# Mutations in a minibinder against phosphoglycolate phosphatase

The target is a bacterial phosphoglycolate phosphatase.

Target sequence: MLKAVFFDNDGVLVETEHLYFKATREVFDRKGIVLTEEMYVEYLLRRGTGAWFLLEQKGCSAQEVESLRRERNRIYTELVQSEPILIAGVEAALKRLYGKALMGIVTSSRRDHFEIIHSRTGILPYFIFCLTIEDYEKAKPDPDPYLKAIEKSGLKPDECLAVEDSERGLLAAVAAGLRCMVVPRGLTGNGRFDKAHRVKNNLAEVVEEIFKKDECGRMKD

Starting binder sequence: SDDDDANDEGSPAYKRRLKKFRKLHKQNFKVRMALRANGGDKDPKLVKQWRKLIKQLVVLLQLN

Predicted structure:
Amino acid sequence: MLKAVFFDNDGVLVETEHLYFKATREVFDRKGIVLTEEMYVEYLLRRGTGAWFLLEQKGCSAQEVESLRRERNRIYTELVQSEPILIAGVEAALKRLYGKALMGIVTSSRRDHFEIIHSRTGILPYFIFCLTIEDYEKAKPDPDPYLKAIEKSGLKPDECLAVEDSERGLLAAVAAGLRCMVVPRGLTGNGRFDKAHRVKNNLAEVVEEIFKKDECGRMKD
Amino acid sequence: SDDDDANDEGSPAYKRRLKKFRKLHKQNFKVRMALRANGGDKDPKLVKQWRKLIKQLVVLLQLN
């Protein structure tokens, strides 16, 4: 029986991936590197290695790369603060689950970005915990983030469901022993989702799937 | 458990259960904020309190 839902943040609760891409592209442009959407998807979303090695190949020092990473973070923060980011229908979905399942967030975002994002969304009170990149040792697609979520919940993996938008997130959840529903979106929409328990168009459809009864369960009762 | 009355969203039993859930959920949120202020999960008393609140919340869930 389902007792908890663990949500990815970016692309599931908030629309921020395009802002992170925009900020990253801007600092790459300053060094004469055109960061395409295809490169972003390959290096940052699919592989998870990042694209900063391209700056190193262009002769940027480690100090220059670190300076550009800080500038990217500053630009991203400004974009997040200036644009509407809460995905339509998310709060309604959270309200429907409230009192019927526990909810947590498991994000690849830094805590400072996460706090800035949610200073404007008003949805954090729906969640019993929020795990940011500082709360685990290995990033998605490694199972570590979801293993930490399972541990903090005190629940069994088969009592928990993950909701993701990305191939990396799906792989992390499955490797942790969780069923995972995927809501593909924007830059993550072309990932491989064959290991998903379900692929849905939005969070409202995820919630509808959660409340469907199992035919085998009715036969056993 | 007495889930027939507790699963009817219009019933007094459901409303009492939801009120208890909201109270414990708000307490859990406050404990989580206190854990964050103390460097994550470094305070064993707060961790134990937080886990106890999670167990109580699970008992109140409607998806049993």

All structures and binding effects described here are computed predictions, not measurements.

## Step 1: Leu63→Gln

What happens when Leu63, in the binder's C-terminal loop, becomes polar glutamine?

Result: The mutation is predicted to impair binding. Neither side chain makes lasting contact with the target in this design, so the contacts do not explain the loss. The starting design remains the baseline, the best design so far, on which the next mutation is made.

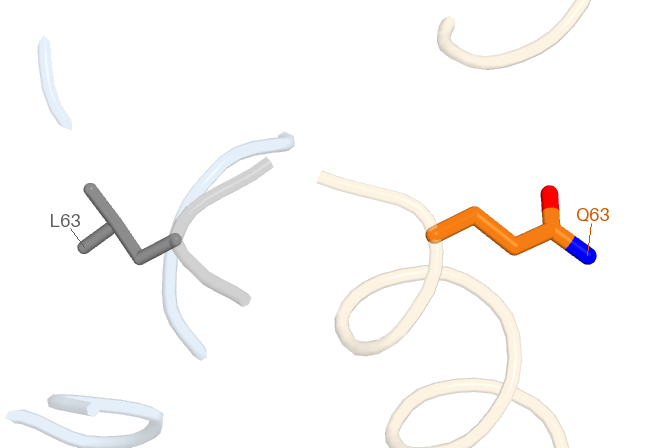
Leu63→Gln, with the old side chain gray and the new one orange; target residues, blue in close-ups, are too distant to appear here. Dashes in these pictures mark polar contacts in a single prediction; some don't hold up in repeat predictions, and the text doesn't count them.

## Step 2: Leu61→Val

How does the binder fare with a shorter, branched valine at loop position 61?

Result: Binding is predicted to improve, and Val61 joins the baseline. Like leucine, valine rests against target Lys3, Lys100, Ala101 and Leu102. Binder Gln62 gains a backbone hydrogen bond with target Lys100, while binder Asn7 and Leu63 reach target Lys100 and Leu2, respectively. Binder His25 loses touch with target Ile128. The smaller side chain may let the loop settle closer.

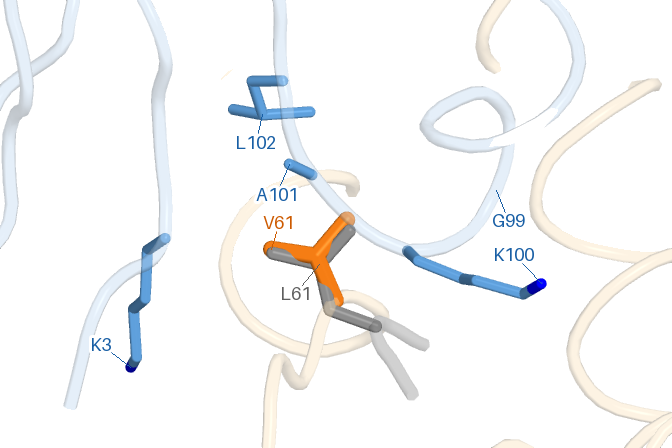
Leu61→Val beside target Lys3, Gly99, Lys100, Ala101 and Leu102.

## Step 3: Leu63→Met

With Val61 in place, what does methionine do at binder position 63?

Result: It is predicted to impair binding, so Leu63 stays. Leucine now lies against target Leu2, Lys100, Ala101, Ile210 and Phe211, and methionine meets the same residues. Elsewhere, binder His25 regains target Ile128 and binder Asn7 loses target Lys100. This largely nonpolar patch may prefer leucine's branched shape to a more flexible chain.

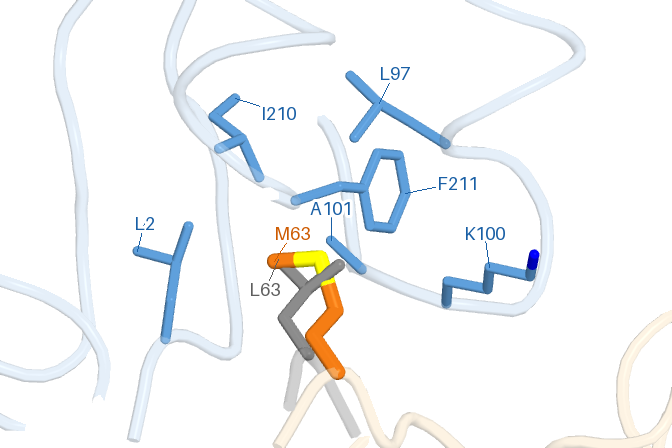
Leu63→Met among target Leu2, Leu97, Lys100, Ala101, Ile210 and Phe211.

## Step 4: Arg17→Ser

What follows from shortening Arg17, in the binder's first helix, to serine?

Result: This mutation is predicted to impair binding and is set aside. Arginine only grazes target Gly99, and serine has no stable partner. Binder Asn7 also parts from target Lys100, and binder Leu63 from target Ala101, which suggests an indirect cost.

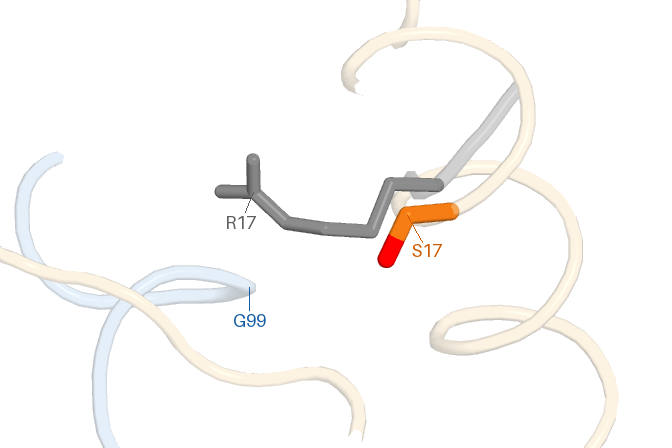
Arg17→Ser near target Gly99.

## Step 5: Phe21→Ile

What if aromatic Phe21, in the binder's first helix, becomes isoleucine?

Result: Isoleucine is predicted to impair binding, and the baseline keeps Phe21. The ring spans target Tyr98, Gly99 and Leu102, whereas isoleucine reaches only Gly99. Binder His25 also loses its hydrogen bond and packing with target Tyr126, and binder Asp41 its salt bridge with target Lys152. New contacts from binder Val58 and Val61 apparently cannot make up for the broad ring.

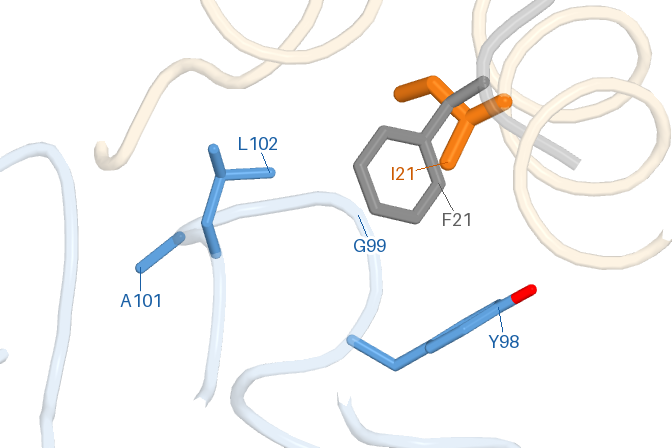
Phe21→Ile facing target Tyr98, Gly99, Ala101 and Leu102.

## Step 6: Arg32→Met

What is the effect of replacing charged Arg32, in the binder's first helix, with methionine?

Result: The mutation is predicted to improve binding, and Met32 is carried forward. Arginine hydrogen-bonds to the backbone of target Leu124 and Phe127 and leans on Ile128 and Phe129. Methionine gives up those bonds and lies along the target strand at Phe129 and Cys130, while binder His25 recovers target Ile128. Holding a bulky positive group against this nonpolar surface may cost more than its hydrogen bonds return.

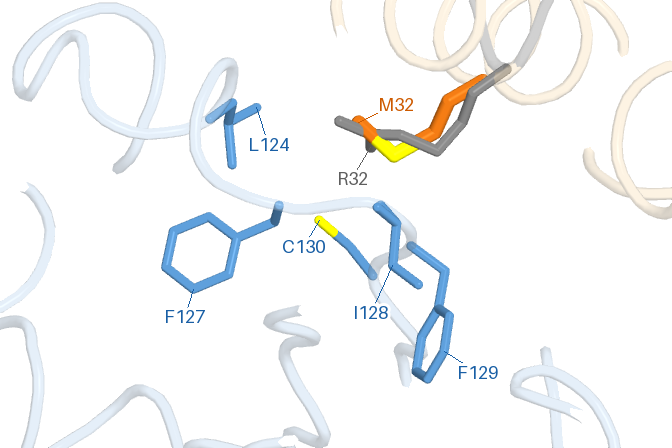
Arg32→Met with target Leu124, Phe127, Ile128, Phe129 and Cys130.

## Step 7: Gln62→Arg

How does a positive charge at position 62 of the binder's C-terminal loop affect the design?

Result: Predicted binding is about the same, so Gln62 stays. Both residues form a backbone-to-backbone hydrogen bond with target Lys100, which may be why the side chain matters little. A few other binder contacts with target Lys100 and Ala101 disappear at no evident cost.

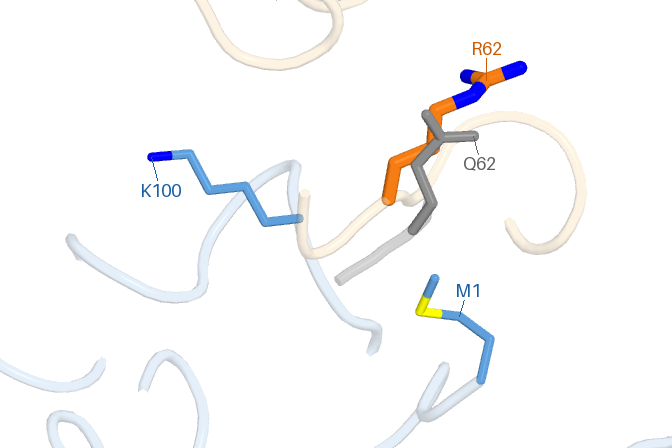
Gln62→Arg near target Met1 and Lys100.

## Step 8: Val61→Met

What happens when the binder's loop residue Val61 lengthens to methionine?

Result: Methionine is predicted to impair binding, and Val61 is retained. Contact with target Lys100, Ala101 and Leu102 persists, but position 61 no longer meets Lys3. Binder Gln62 loses its backbone bond with target Lys100, and binder Leu63 leaves target Leu2, reversing gains that came with valine. Although binder Arg17 and Gln62 find new contacts, the longer side chain seems to unseat the loop.

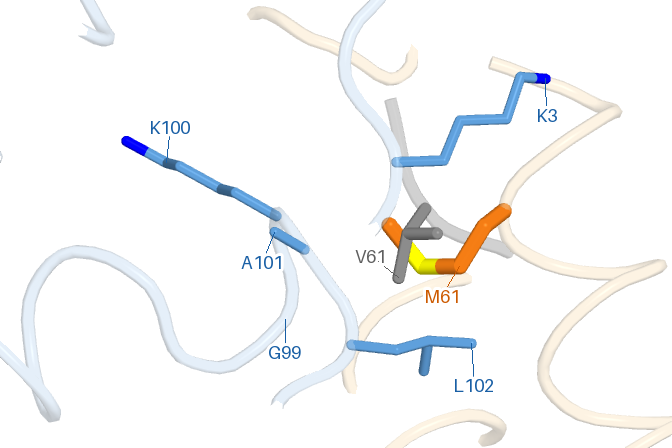
Val61→Met beside target Lys3, Gly99, Lys100, Ala101 and Leu102.

## Step 9: Trp50→Val

What comes of trading Trp50, in the binder's second helix, for a much smaller valine?

Result: The mutation is predicted to leave binding roughly unchanged and is not adopted. Tryptophan hydrogen-bonds to the backbone of target Ile128 and presses against Phe129 and Lys152, while valine has no persistent contact. The large ring may carry a cost that cancels its interactions, though the contacts alone do not show one.

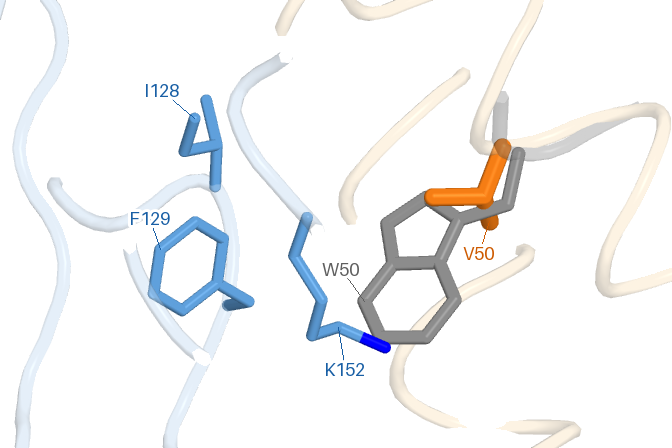
Trp50→Val opposite target Ile128, Phe129 and Lys152.

## Step 10: Arg36→Tyr

How does tyrosine compare with Arg36, near the end of the binder's first helix?

Result: The two are predicted to bind about equally, and Arg36 remains. Arginine forms a salt bridge with target Glu115, touches Phe114 and bonds to the Cys130 backbone, but sits near positively charged Arg111. Tyrosine keeps the backbone bond and rests on target Arg111 and Cys130. Relief of repulsion plausibly offsets the lost salt bridge.

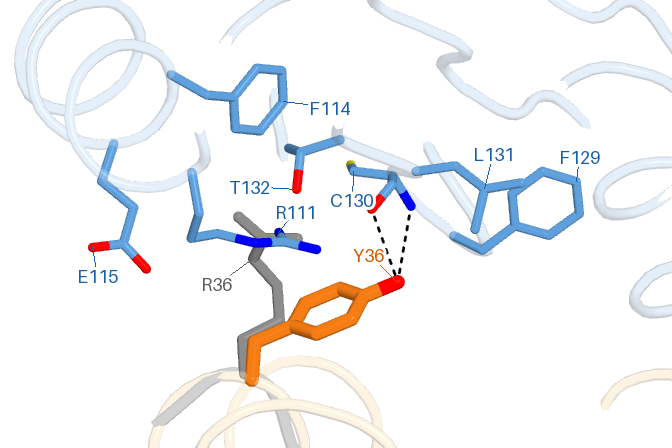
Arg36→Tyr with target residues including Arg111, Phe114, Glu115 and Cys130.

## Step 11: Trp50→Gln

What does polar glutamine do in place of the binder's Trp50?

Result: It is predicted to improve binding, and Gln50 enters the baseline. Glutamine preserves the hydrogen bond to the backbone of target Ile128 and adds one to Lys152, replacing the ring's packing. Binder Glu9, Asn28 and Leu63 shed some contact. Since valine only matches tryptophan, the gain probably comes from making hydrogen bonds with less bulk, rather than from small size alone.

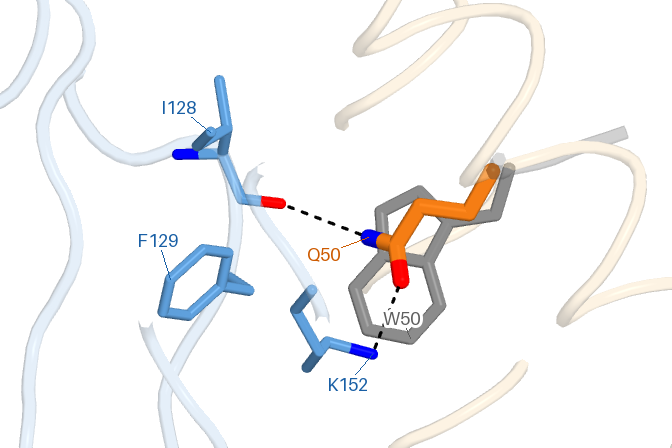
Trp50→Gln opposite target Ile128, Phe129 and Lys152.

## Step 12: Met32→Asp

What if Met32, in the binder's first helix, becomes a short, negatively charged aspartate?

Result: Little change in binding is predicted, so Met32 stays. In this baseline methionine touches target Ile128, Phe129 and Cys130, while aspartate touches only Phe129. Binder Ile54 gains target Phe129, but binder Arg36 and Gly39 lose their links to target Glu115 and Arg111. This tolerance suggests that step 6 owes more to removing arginine than to methionine's nonpolar packing.

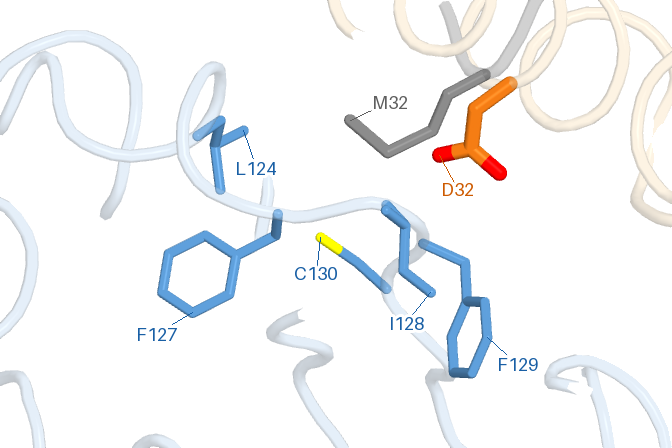
Met32→Asp with target Leu124, Phe127, Ile128, Phe129 and Cys130.

## Step 13: Arg36→Tyr

How does tyrosine fare at binder position 36 now that Gln50 is present?

Result: Predicted binding again holds about level, and the baseline stands. Arginine's salt bridge with target Glu115 gives way to contact with Arg111 and Cys130, including a hydrogen bond to the Cys130 backbone. Binder Arg51 also bonds to the backbone of target Glu151. The two arrangements appear to be of similar worth.

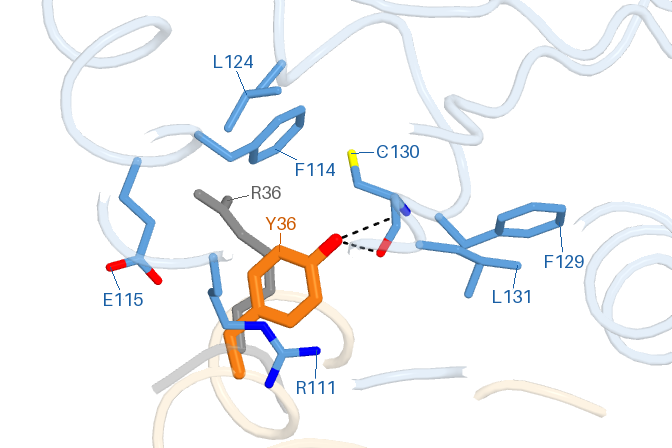
Arg36→Tyr near target residues including Arg111, Glu115, Phe129 and Cys130.

## Step 14: Val61→Trp

What is the effect of a large aromatic side chain at binder loop position 61?

Result: Tryptophan is predicted to impair binding, so Val61 stays. It meets target Gly99 and Lys100 but abandons Lys3, Ala101 and Leu102. Target Lys100 also loses its contacts with binder Asn7 and Tyr14 and its backbone bond with binder Gln62. Taken with leucine and methionine, this points to a site suited to a compact residue.

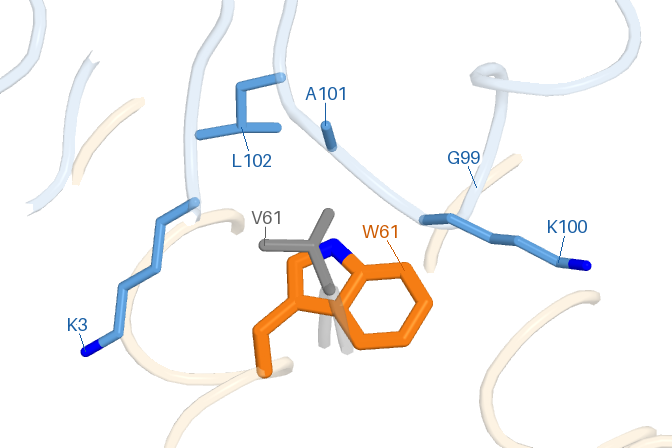
Val61→Trp beside target Lys3, Gly99, Lys100, Ala101 and Leu102.

## Step 15: Arg36→Asp

What happens when the charge at binder position 36 is reversed?

Result: The mutation is predicted to leave binding much as it is, and Arg36 is kept. Arginine pairs with target Glu115, whereas aspartate forms a salt bridge with target Arg111. Binder Gly39 loses its backbone bond to that arginine, and binder Val58 its contact with target Leu102. With both charges nearby on the target, either sign can apparently find a partner.

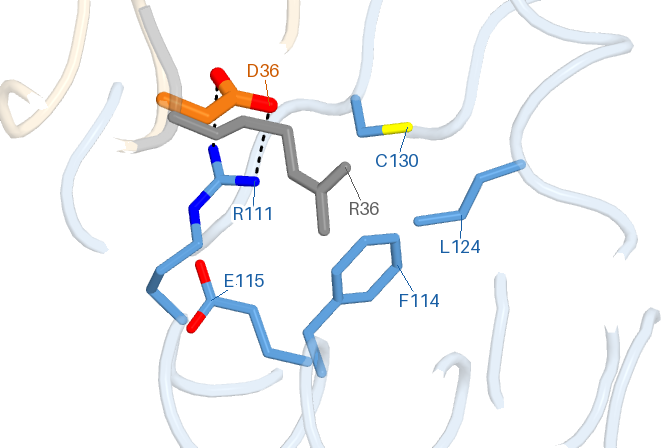
Arg36→Asp with target Arg111, Phe114, Glu115, Leu124 and Cys130.

## The final design: Arg32→Met, Trp50→Gln and Leu61→Val

The best design carries these three mutations and is predicted to bind far better than the start, with a confidently modelled interface.

Final binder sequence: SDDDDANDEGSPAYKRRLKKFRKLHKQNFKVMMALRANGGDKDPKLVKQQRKLIKQLVVLVQLN

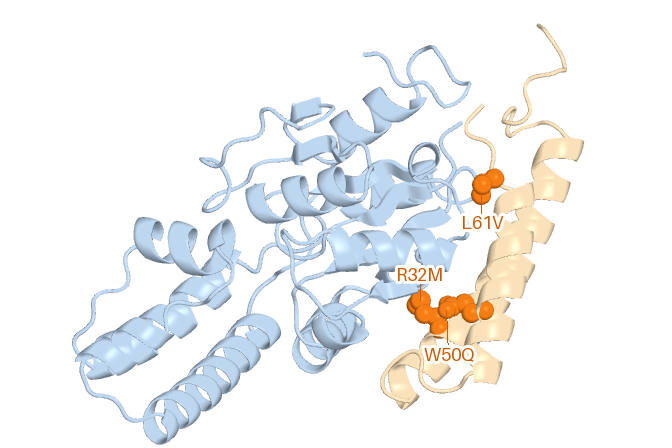
The final complex, with the target pale blue, the binder pale orange and the changed side chains Met32, Gln50 and Val61 as orange spheres.

## What does this target want from a binder?

The predictions favor a first helix that covers target Tyr98 to Leu102 and Leu124 to Cys130. Binder position 21 does better with an aromatic ring than with isoleucine. Binder His25 and Phe29 also line this surface, as do Ile54 and Leu57 from the second helix, though none of these is varied. Methionine and aspartate both serve at position 32. At position 50, the preference is for glutamine, a modest polar side chain that bonds to the backbone of target Ile128 and to Lys152.

In the binder's C-terminal loop, the predictions favor compact Val61, a backbone bond from position 62 to target Lys100, and branched, nonpolar Leu63 against target Leu2, Ile210 and Phe211. Binder positions 36 and 62 tolerate the substitutions tried.

The models disfavor larger residues at binder position 61, arginine at 32, isoleucine at 21, serine at 17, and glutamine or methionine at 63.